The target was 7,8-dihydroneopterin aldolase from an Oscillospiraceae bacterium.

Target sequence: MEECETMTSDRIIIKGLEIFAHHGVLPEEKRDGQYFYLDIELSVDLSAASVSDELGDTINYDEVCRIAGEVMTASVYDLIEKAAGEVCTALLKAFPTVEQVDLTLRKPSAPVCRKVDYAAVRLVRGRI

Starting nanobody, numbered sequentially along the chain: QVQLVESGGGLVQAGGSLRLSCAASGFTDPIIVMTWYRQAPGKEREWVAAILVRFGTTHYADSVKGRFTISRDNAKNTVYLQMNSLKPEDTAVYYCNVVVLRRGRGTADYWGQGTQVTVSA

Co-folded model of the target and the binder:
């Protein structure tokens, strides 16, 4: 069977990962914190794992969640763009088999002048 | 202050074995992952094997699966790459890479100086 010649369409998906963190420009955001939510899609060739049933042939989504949470809470950033970027970077570095990270960071309690359900950023990062 | 020192490279005949070591010292931030990379002359650096330090989970590039084993000695803060059934195409400089999570400053990675592996036919 011929190998895939393009980036895989296979995805590992984590949706709604809840993380309490202190990102924001306002002093009260940095002091009090709030809940953020990550939606993460990892482009990973799952063909081997789908046959072998071996954990070593895939990415453990518990490990993804733990690393994302550690990165989100280890530092306090002004911008969710920066926080999201740091998570993408860490995931690409921690999991070399991942071809692309598609990550949305949602901030439901964003301090905006009008009512919104949330403010969010979405980053798509591949390997160079 | 922070140091990564690779060792164990050398000249070996095809089919032979080598064990590379990467000693990490001076790290005060938690290590997320330690990864071996290699770079052959005229080629781009490519990852070979990785170990997630906290979980012990290992990953391998397809070209080395079944032949190479990455492991870590937590007591010595040292990562190893056991390379078996070596082929001439494994000839490269092998680099150790460590990714840390720094408090207040995000992630950073560090590279060793590399160790040469040469596999003769």
């Amino acid at each position: 069977m011929e190998e895939c010649e393009t980036m895989t369409s296979d995805r590992i998906i984590i949706k709604g990962l809840e993380i309490f963190a202190h990102h924001g420009v306002l002093p009260e955001e940095k002091r009090d914190g709030q809940y953020f939510y990550l939606d993460i899609e990892l482009s990973v060739d799952l063909s081997a794992a789908s046959v072998s049933d071996e954990l070593g042939d895939t990415i453990n989504y518990d490990e993804v969640c733990r690393i994302a949470g550690e990165v989100m809470t280890a530092s306090v950033y002004d911008l969710i763009e920066k926080a999201a970027g740091e998570v993408c970077t860490a995931l690409l570095k921690a999991f070399p088999t991942v071809e692309q990270v598609d990550l949305t960071l949602r901030k439901p309690s964003a301090p905006v002048c009008r009512k919104v359900d949330y403010a969010a950023v979405r980053l798509v990062r591949g390997r160079i | 202050q922070v140091q990564l020192v690779e060792s164990g490279g050398g000249l070996v005949q095809a089919g032979g074995s080598l064990r590379l070591s990467c000693a990490a010292s001076g790290f005060t931030d938690p290590i997320i992952v330690m990864t071996w990379y290699r770079q052959a002359p005229g080629k781009e650096r490519e990852w070979v094997a990785a170990i997630l330090v906290r979980f012990g989970t290992t990953h391998y590039a397809d070209s080395v699966k079944g032949r190479f084993t990455i492991s870590r000695d937590n007591a010595k803060n040292t990562v190893y790459l056991q390379m078996n059934s070596l082929k001439p195409e494994d000839t490269a400089v092998y680099y150790c890479n460590v990714v840390v999570l720094r408090r207040g400053r995000g992630t950073a990675d560090y590279w060793g100086q590399g160790t040469q592996v040469t596999v003769s036919a």

All structures and binding outcomes described here were computed, and none was measured.

The first trial, p.Gly104Phe, gave what was likely a poorer binder than the parent, meaning the best design so far and here the starting nanobody. Gly104, in the binder's CDR3, hydrogen-bonded through its backbone to target Ser75 and to the backbone of target Ala74. Phenylalanine kept these bonds, but its ring found no partner. The contacts did not explain the decline, although the loop may have depended on the flexibility of glycine.

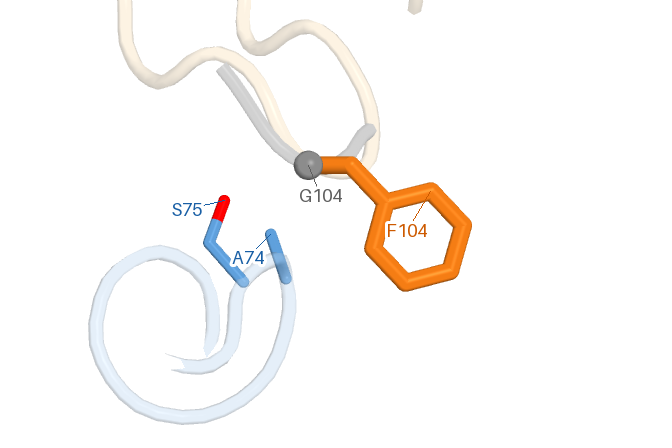
The p.Gly104Phe swap is shown with the old side chain in gray, the new one in orange, and target Ala74 and Ser75 in blue. Only one of the repeated predictions is pictured each time, with dashes for its possible hydrogen bonds; some don't hold up in repeat predictions, and the text doesn't count them.

The p.Arg54Glu variant was predicted to bind the target more avidly than the parent. In CDR2, Arg54 had formed a salt bridge with target Glu70, whereas glutamate paired with target Arg66, a helical turn away. The helix thus offered a partner for either charge, and the new pairing may have been the more favorable, even though binder Phe55 lost contact with target Ile67. The swap was carried forward.

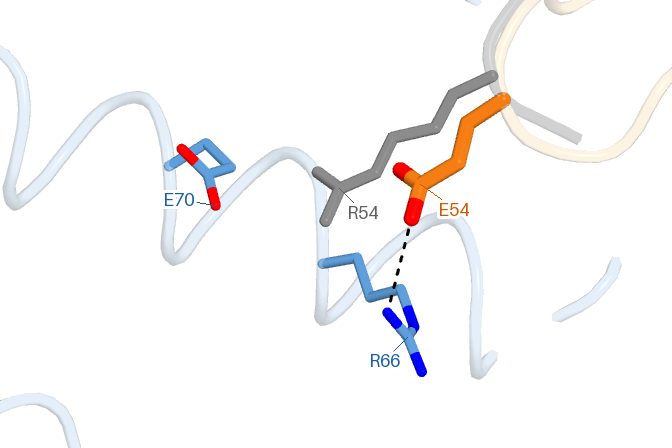
The p.Arg54Glu swap is shown beside target Arg66 and Glu70.

The next trial, p.Phe55Lys, probably made a worse binder. The phenylalanine ring had rested against target Glu63 and Arg66. Lysine reached target Asp62 to form a salt bridge, but it also brought a positive charge close to Arg66, and binder Thr107 lost a hydrogen bond to target Lys93. Repulsion and lost packing plausibly outweighed the new ion pair, and Phe55 stayed.

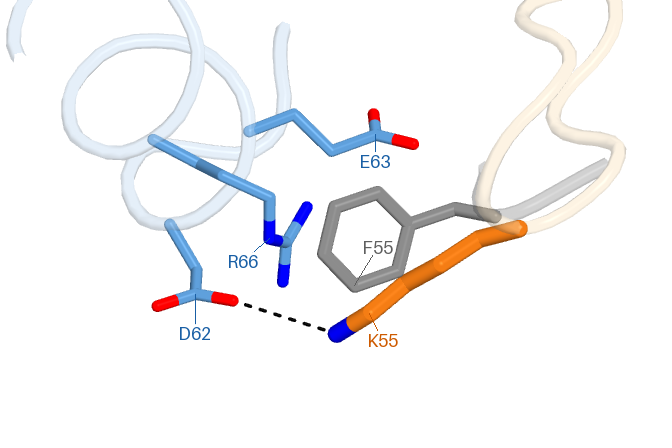
Target Asp62, Glu63 and Arg66 are drawn around p.Phe55Lys.

In this binder, p.Thr57Ile greatly reduced predicted binding. Thr57 of CDR2 had hydrogen-bonded to target Glu63, while isoleucine simply lay against that residue and target Asn60. Both side chains branch at the beta carbon, so the result pointed to the missing hydroxyl, whose replacement left a carboxylate facing hydrocarbon.

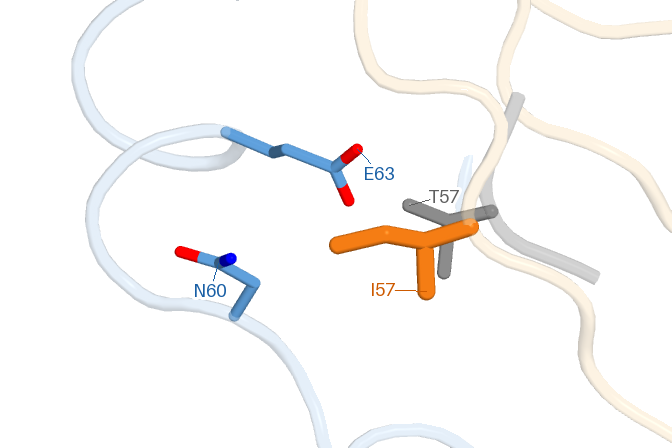
The p.Thr57Ile swap appears with target Asn60 and Glu63.

With p.Asp109Lys, the binder's modelled hold on the target became far looser. Asp109 of CDR3 had sat against target Lys93 and formed a salt bridge with it. The variant could not be placed reliably on the target, so its contacts were unknown, but reversing the charge presumably turned an attraction into a repulsion.

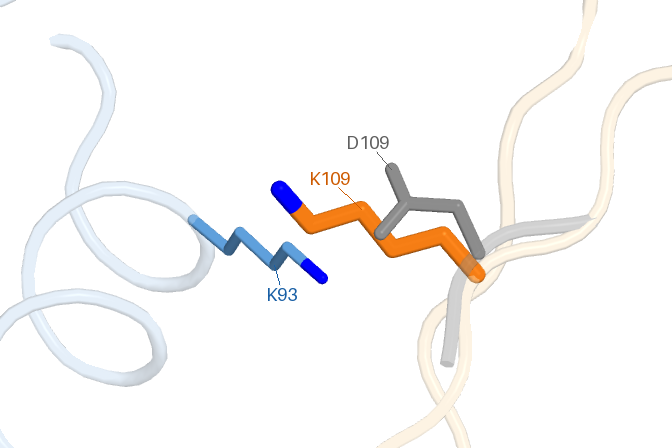
The p.Asp109Lys variant is laid onto the parent's pose, with target Lys93 drawn.

Adding p.Gly106Thr to the binder was expected to make binding much weaker. Gly106 had only grazed target Ser75, Tyr77 and Glu86, yet with threonine there the complex had no trustworthy arrangement. Such light contacts could not account for so large an effect. Glycine may have allowed a backbone turn or a close approach that a branched side chain prevented.

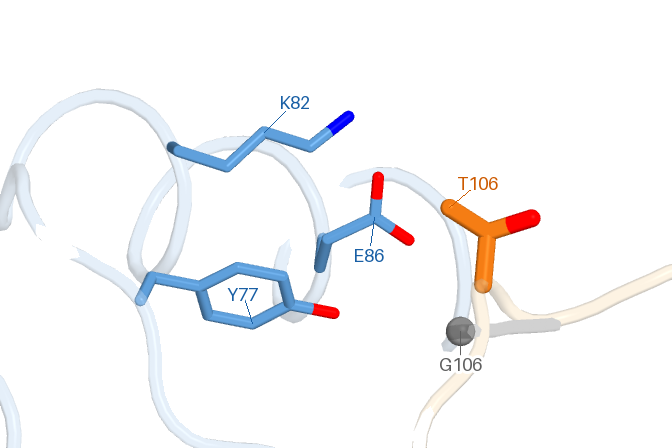
The p.Gly106Thr swap is shown with target Tyr77, Lys82 and Glu86.

Placing p.Thr57Leu in the binder likely made it far poorer than the parent. Leucine touched target Asn60 but could not replace the hydrogen bond from threonine to target Glu63. Two differently shaped hydrophobic residues had now fared alike, which strengthened the inference that this position needed a polar group.

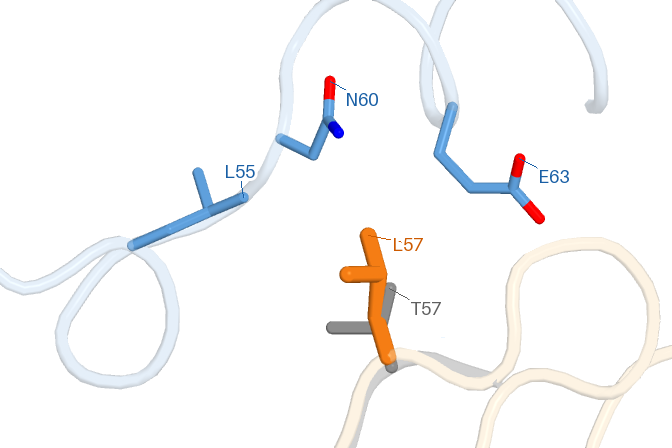
Target Leu55, Asn60 and Glu63 are drawn near p.Thr57Leu.

The p.Thr107Arg variant was likely to bind much less avidly than the parent. Thr107 of CDR3 had fitted against target Ala90 and hydrogen-bonded to target Lys93. No dependable binding geometry emerged for the variant. A long, positive side chain may have been too bulky for this spot on the helix, and it would have been a poor neighbor for the lysine.

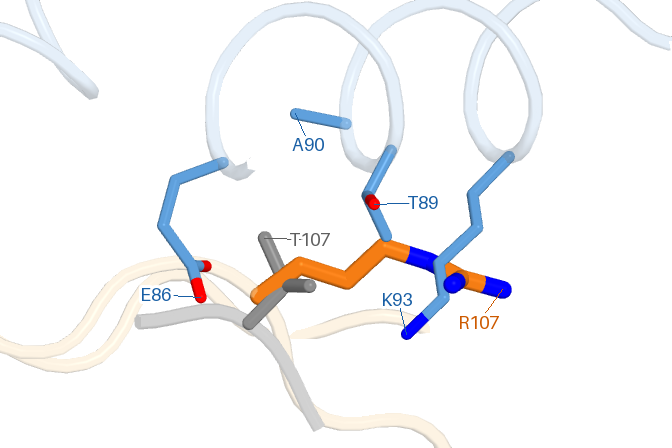
The p.Thr107Arg variant is superimposed on the parent's pose beside target Glu86, Thr89, Ala90 and Lys93.

The swap p.Leu101Ala probably produced a far worse binder. Leu101 of CDR3 had covered target Glu70, Val71 and Ala74, whereas alanine only brushed Glu70 and Ala74 and no longer reached Val71. The hydrogen bond between binder Thr107 and target Lys93 also disappeared. The leucine seemed to supply hydrophobic bulk against this helix, and perhaps to steady the rest of its loop.

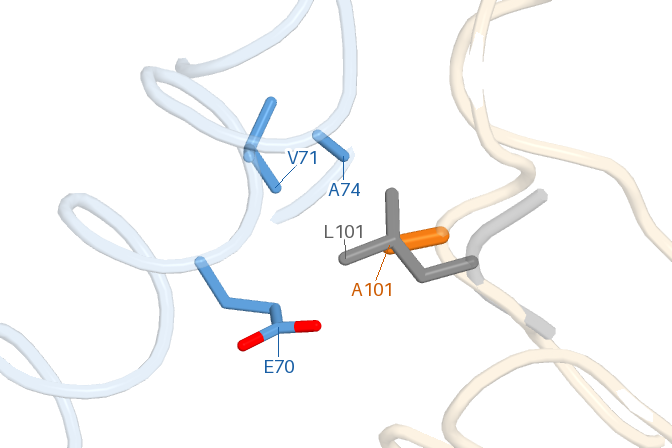
The p.Leu101Ala swap appears beside target Glu70, Val71 and Ala74.

In this binder, p.Leu52Val reduced computed binding. Leu52 of CDR2 had nestled against target Ala94 and Phe95. The shorter valine retained Phe95 but exchanged Ala94 for target Glu63, a less suitable partner for a nonpolar group. It probably filled the hydrophobic patch less completely, and the parent still carried p.Arg54Glu alone.

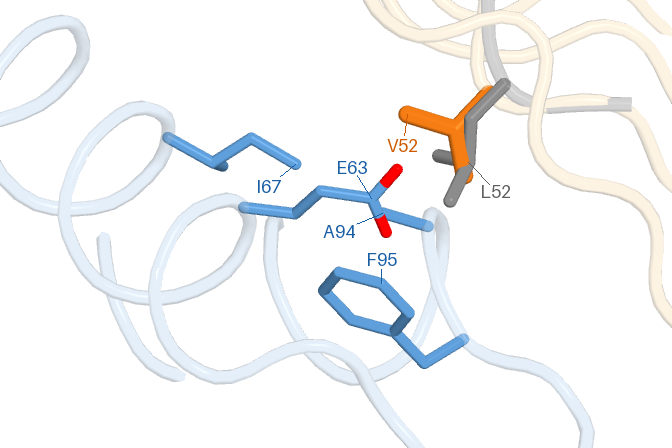
Target Glu63, Ile67, Ala94 and Phe95 are shown around p.Leu52Val.

The effect of p.Pro30Lys was a tighter predicted hold on the target. Pro30, in CDR1, had made no lasting contact, while lysine formed a salt bridge with target Glu70, the former partner of binder Arg54. Nearby, binder Phe55 regained its contact with target Ile67 as binder Ile32 lost its own. The gain plausibly came from giving an available acidic residue a partner from a previously idle position. This variant became the parent.

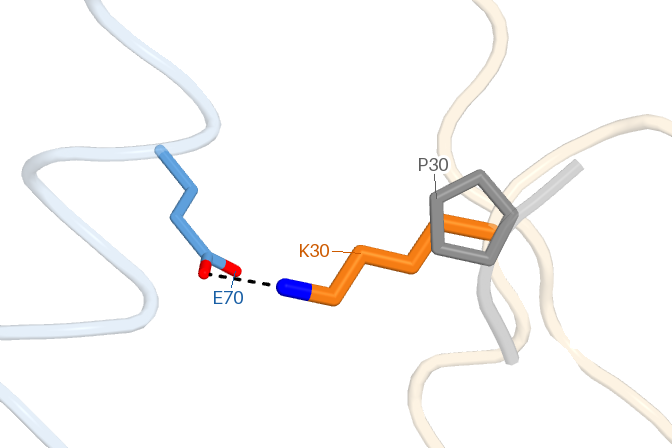
The p.Pro30Lys swap is shown with target Glu70.

Adding p.Gly104Lys was expected to weaken binding. The backbone hydrogen bonds to target Ala74 and Ser75 persisted and the lysine side chain added nothing, while binder Arg103 lost its contact with Ala74. Since an aromatic and a charged residue had both fallen short here with those bonds intact, a conformational preference for glycine was a reasonable reading.

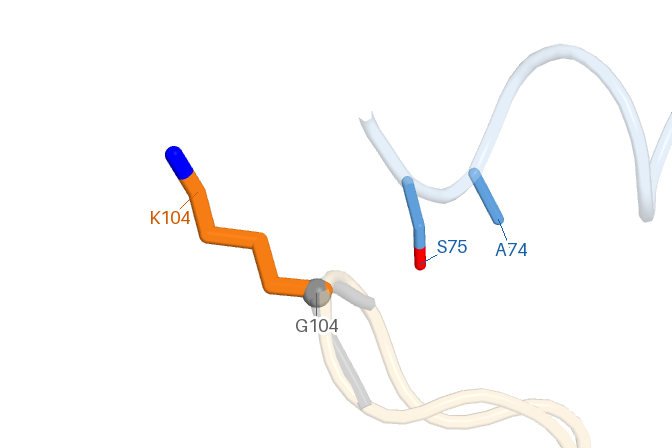
Target Ala74 and Ser75 are drawn beside p.Gly104Lys.

With p.Leu52Asn, the nanobody was likely a poorer binder than the parent. Asparagine left target Ala94 and Phe95 to lie against target Glu63 and hydrogen-bond to it. Binder Glu54 gained contact with target Arg66, binder Phe55 traded target Ile67 for Asp62, and binder Asp109 no longer packed against target Lys93. As with valine, contact with Glu63 apparently did not repay the reduced cover of the hydrophobic patch.

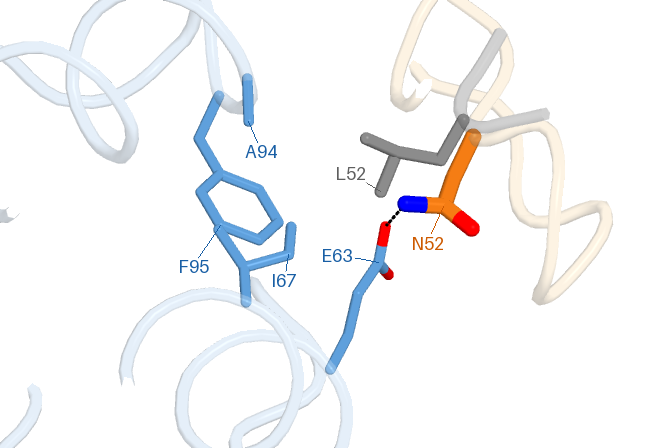
The p.Leu52Asn swap appears with target Glu63, Ile67, Ala94 and Phe95.

The p.Asp109Glu variant was predicted to bind about as well as the parent. Glutamate preserved the salt bridge to target Lys93, though without the packing that aspartate had made there. A salt bridge from binder Lys65 to target Asp57 was lost, as was the contact of binder Thr107 with target Ala90. Set beside the earlier charge reversal, this suggested that charge mattered more than length at position 109. Aspartate was retained.

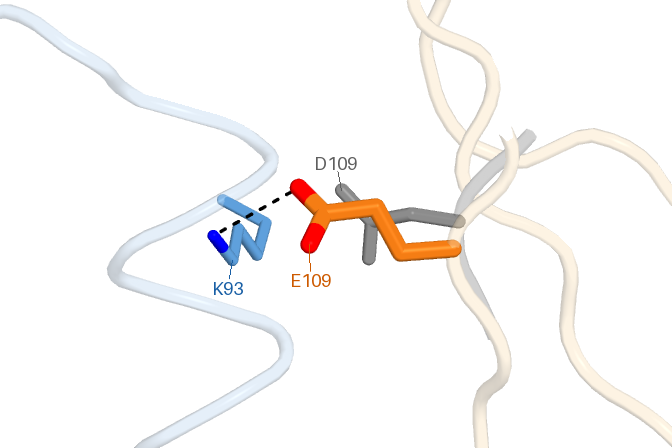
The p.Asp109Glu swap is shown next to target Lys93.

The trial of p.Val99Phe probably yielded a better binder. Val99 of CDR3 had touched only target Lys93, whereas the ring extended across target Thr89, Ala90 and Lys93. Binder Val33 also met Lys93, binder His59 met target Pro96, and the backbone of binder Gly106 hydrogen-bonded to target Ser75. In exchange, binder Lys65 lost its salt bridge to target Asp57, and binder Thr107 and Asp109 lost their packing against Ala90 and Lys93, respectively. Broader coverage of the helix seemed to outweigh these losses, and the swap was kept.

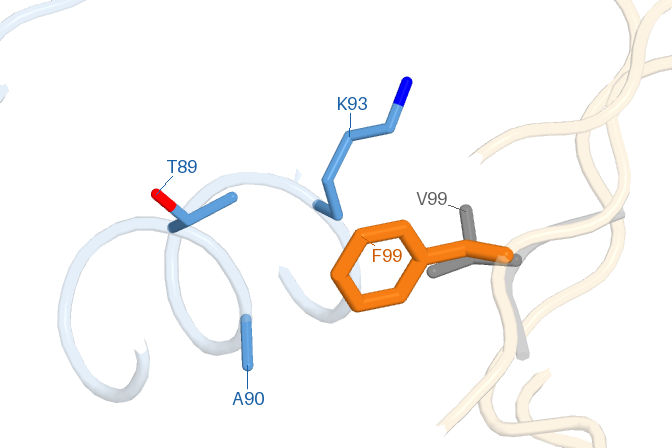
Target Thr89, Ala90 and Lys93 are drawn around p.Val99Phe.

In the new parent, p.Phe99Trp reduced predicted binding. Tryptophan stayed against target Ala90 and Lys93 but lost Thr89, and the backbone of binder Thr107 gave up its hydrogen bond to target Glu86. The larger ring may have overfilled the space and nudged the adjoining stretch of CDR3. Phenylalanine remained.

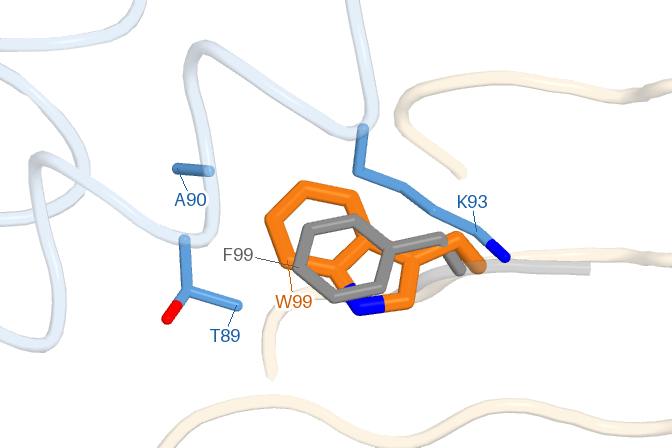
The p.Phe99Trp swap appears beside target Thr89, Ala90 and Lys93.

Adding p.Phe55Trp to the binder was expected to make little difference to binding. Tryptophan lay against target Glu63, Arg66 and Ile67, just as phenylalanine had. This site appeared to have room for a larger aromatic ring without rewarding it, and the swap was not carried forward.

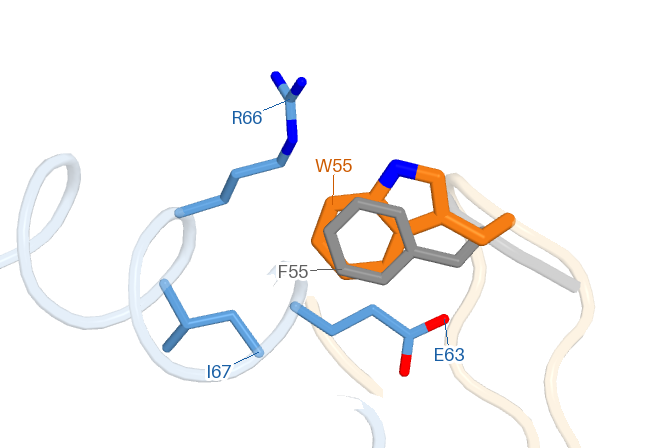
The p.Phe55Trp swap is shown with target Glu63, Arg66 and Ile67.

The best design overall was p.Pro30Lys/p.Arg54Glu/p.Val99Phe. It was predicted to bind far better than the starting nanobody, and its interface was modelled with confidence.

Final sequence: QVQLVESGGGLVQAGGSLRLSCAASGFTDKIIVMTWYRQAPGKEREWVAAILVEFGTTHYADSVKGRFTISRDNAKNTVYLQMNSLKPEDTAVYYCNVFVLRRGRGTADYWGQGTQVTVSA

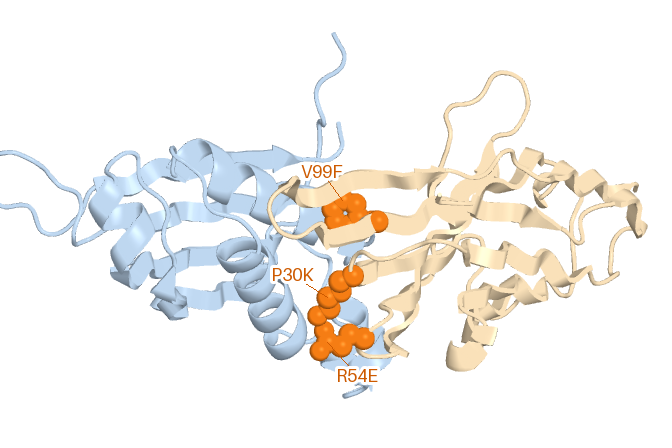
The whole final complex is shown with the target in pale blue, the binder in pale orange, and the side chains of p.Pro30Lys/p.Arg54Glu/p.Val99Phe as orange spheres.

Taken together, the predictions favored a binder that covered the target's helices with nonpolar side chains of suitable size. These were leucine at 101 against target Glu70, Val71 and Ala74, leucine at 52 against Ala94 and the adjoining Phe95, phenylalanine at 99 across Thr89, Ala90 and Lys93, and an aromatic ring at 55 over Glu63, Arg66 and Ile67. Binder Val33, Trp47, Ala50 and His59 added packing along the target stretch from Lys93 to Thr97, but they were never varied.

Around this packing, the predictions favored matched polar partners: threonine at 57 for target Glu63, either acidic residue at 109 for target Lys93, and lysine at 30 for target Glu70. Glutamate was preferred to arginine at 54, although in the final model it sat near the like-charged Glu70 without its earlier bridge to Arg66, so the reason remained uncertain. In CDR3, glycines at 104 and 106 and threonine at 107 were favored, in a segment that hydrogen-bonded to target Ala74, Ser75 and Glu86 largely through its backbone. The swaps to avoid, on these predictions, were those that gave the glycines side chains, put a positive charge at 55, 107 or 109, made position 57 hydrophobic, replaced the leucines with smaller or polar residues, or enlarged position 99 to tryptophan.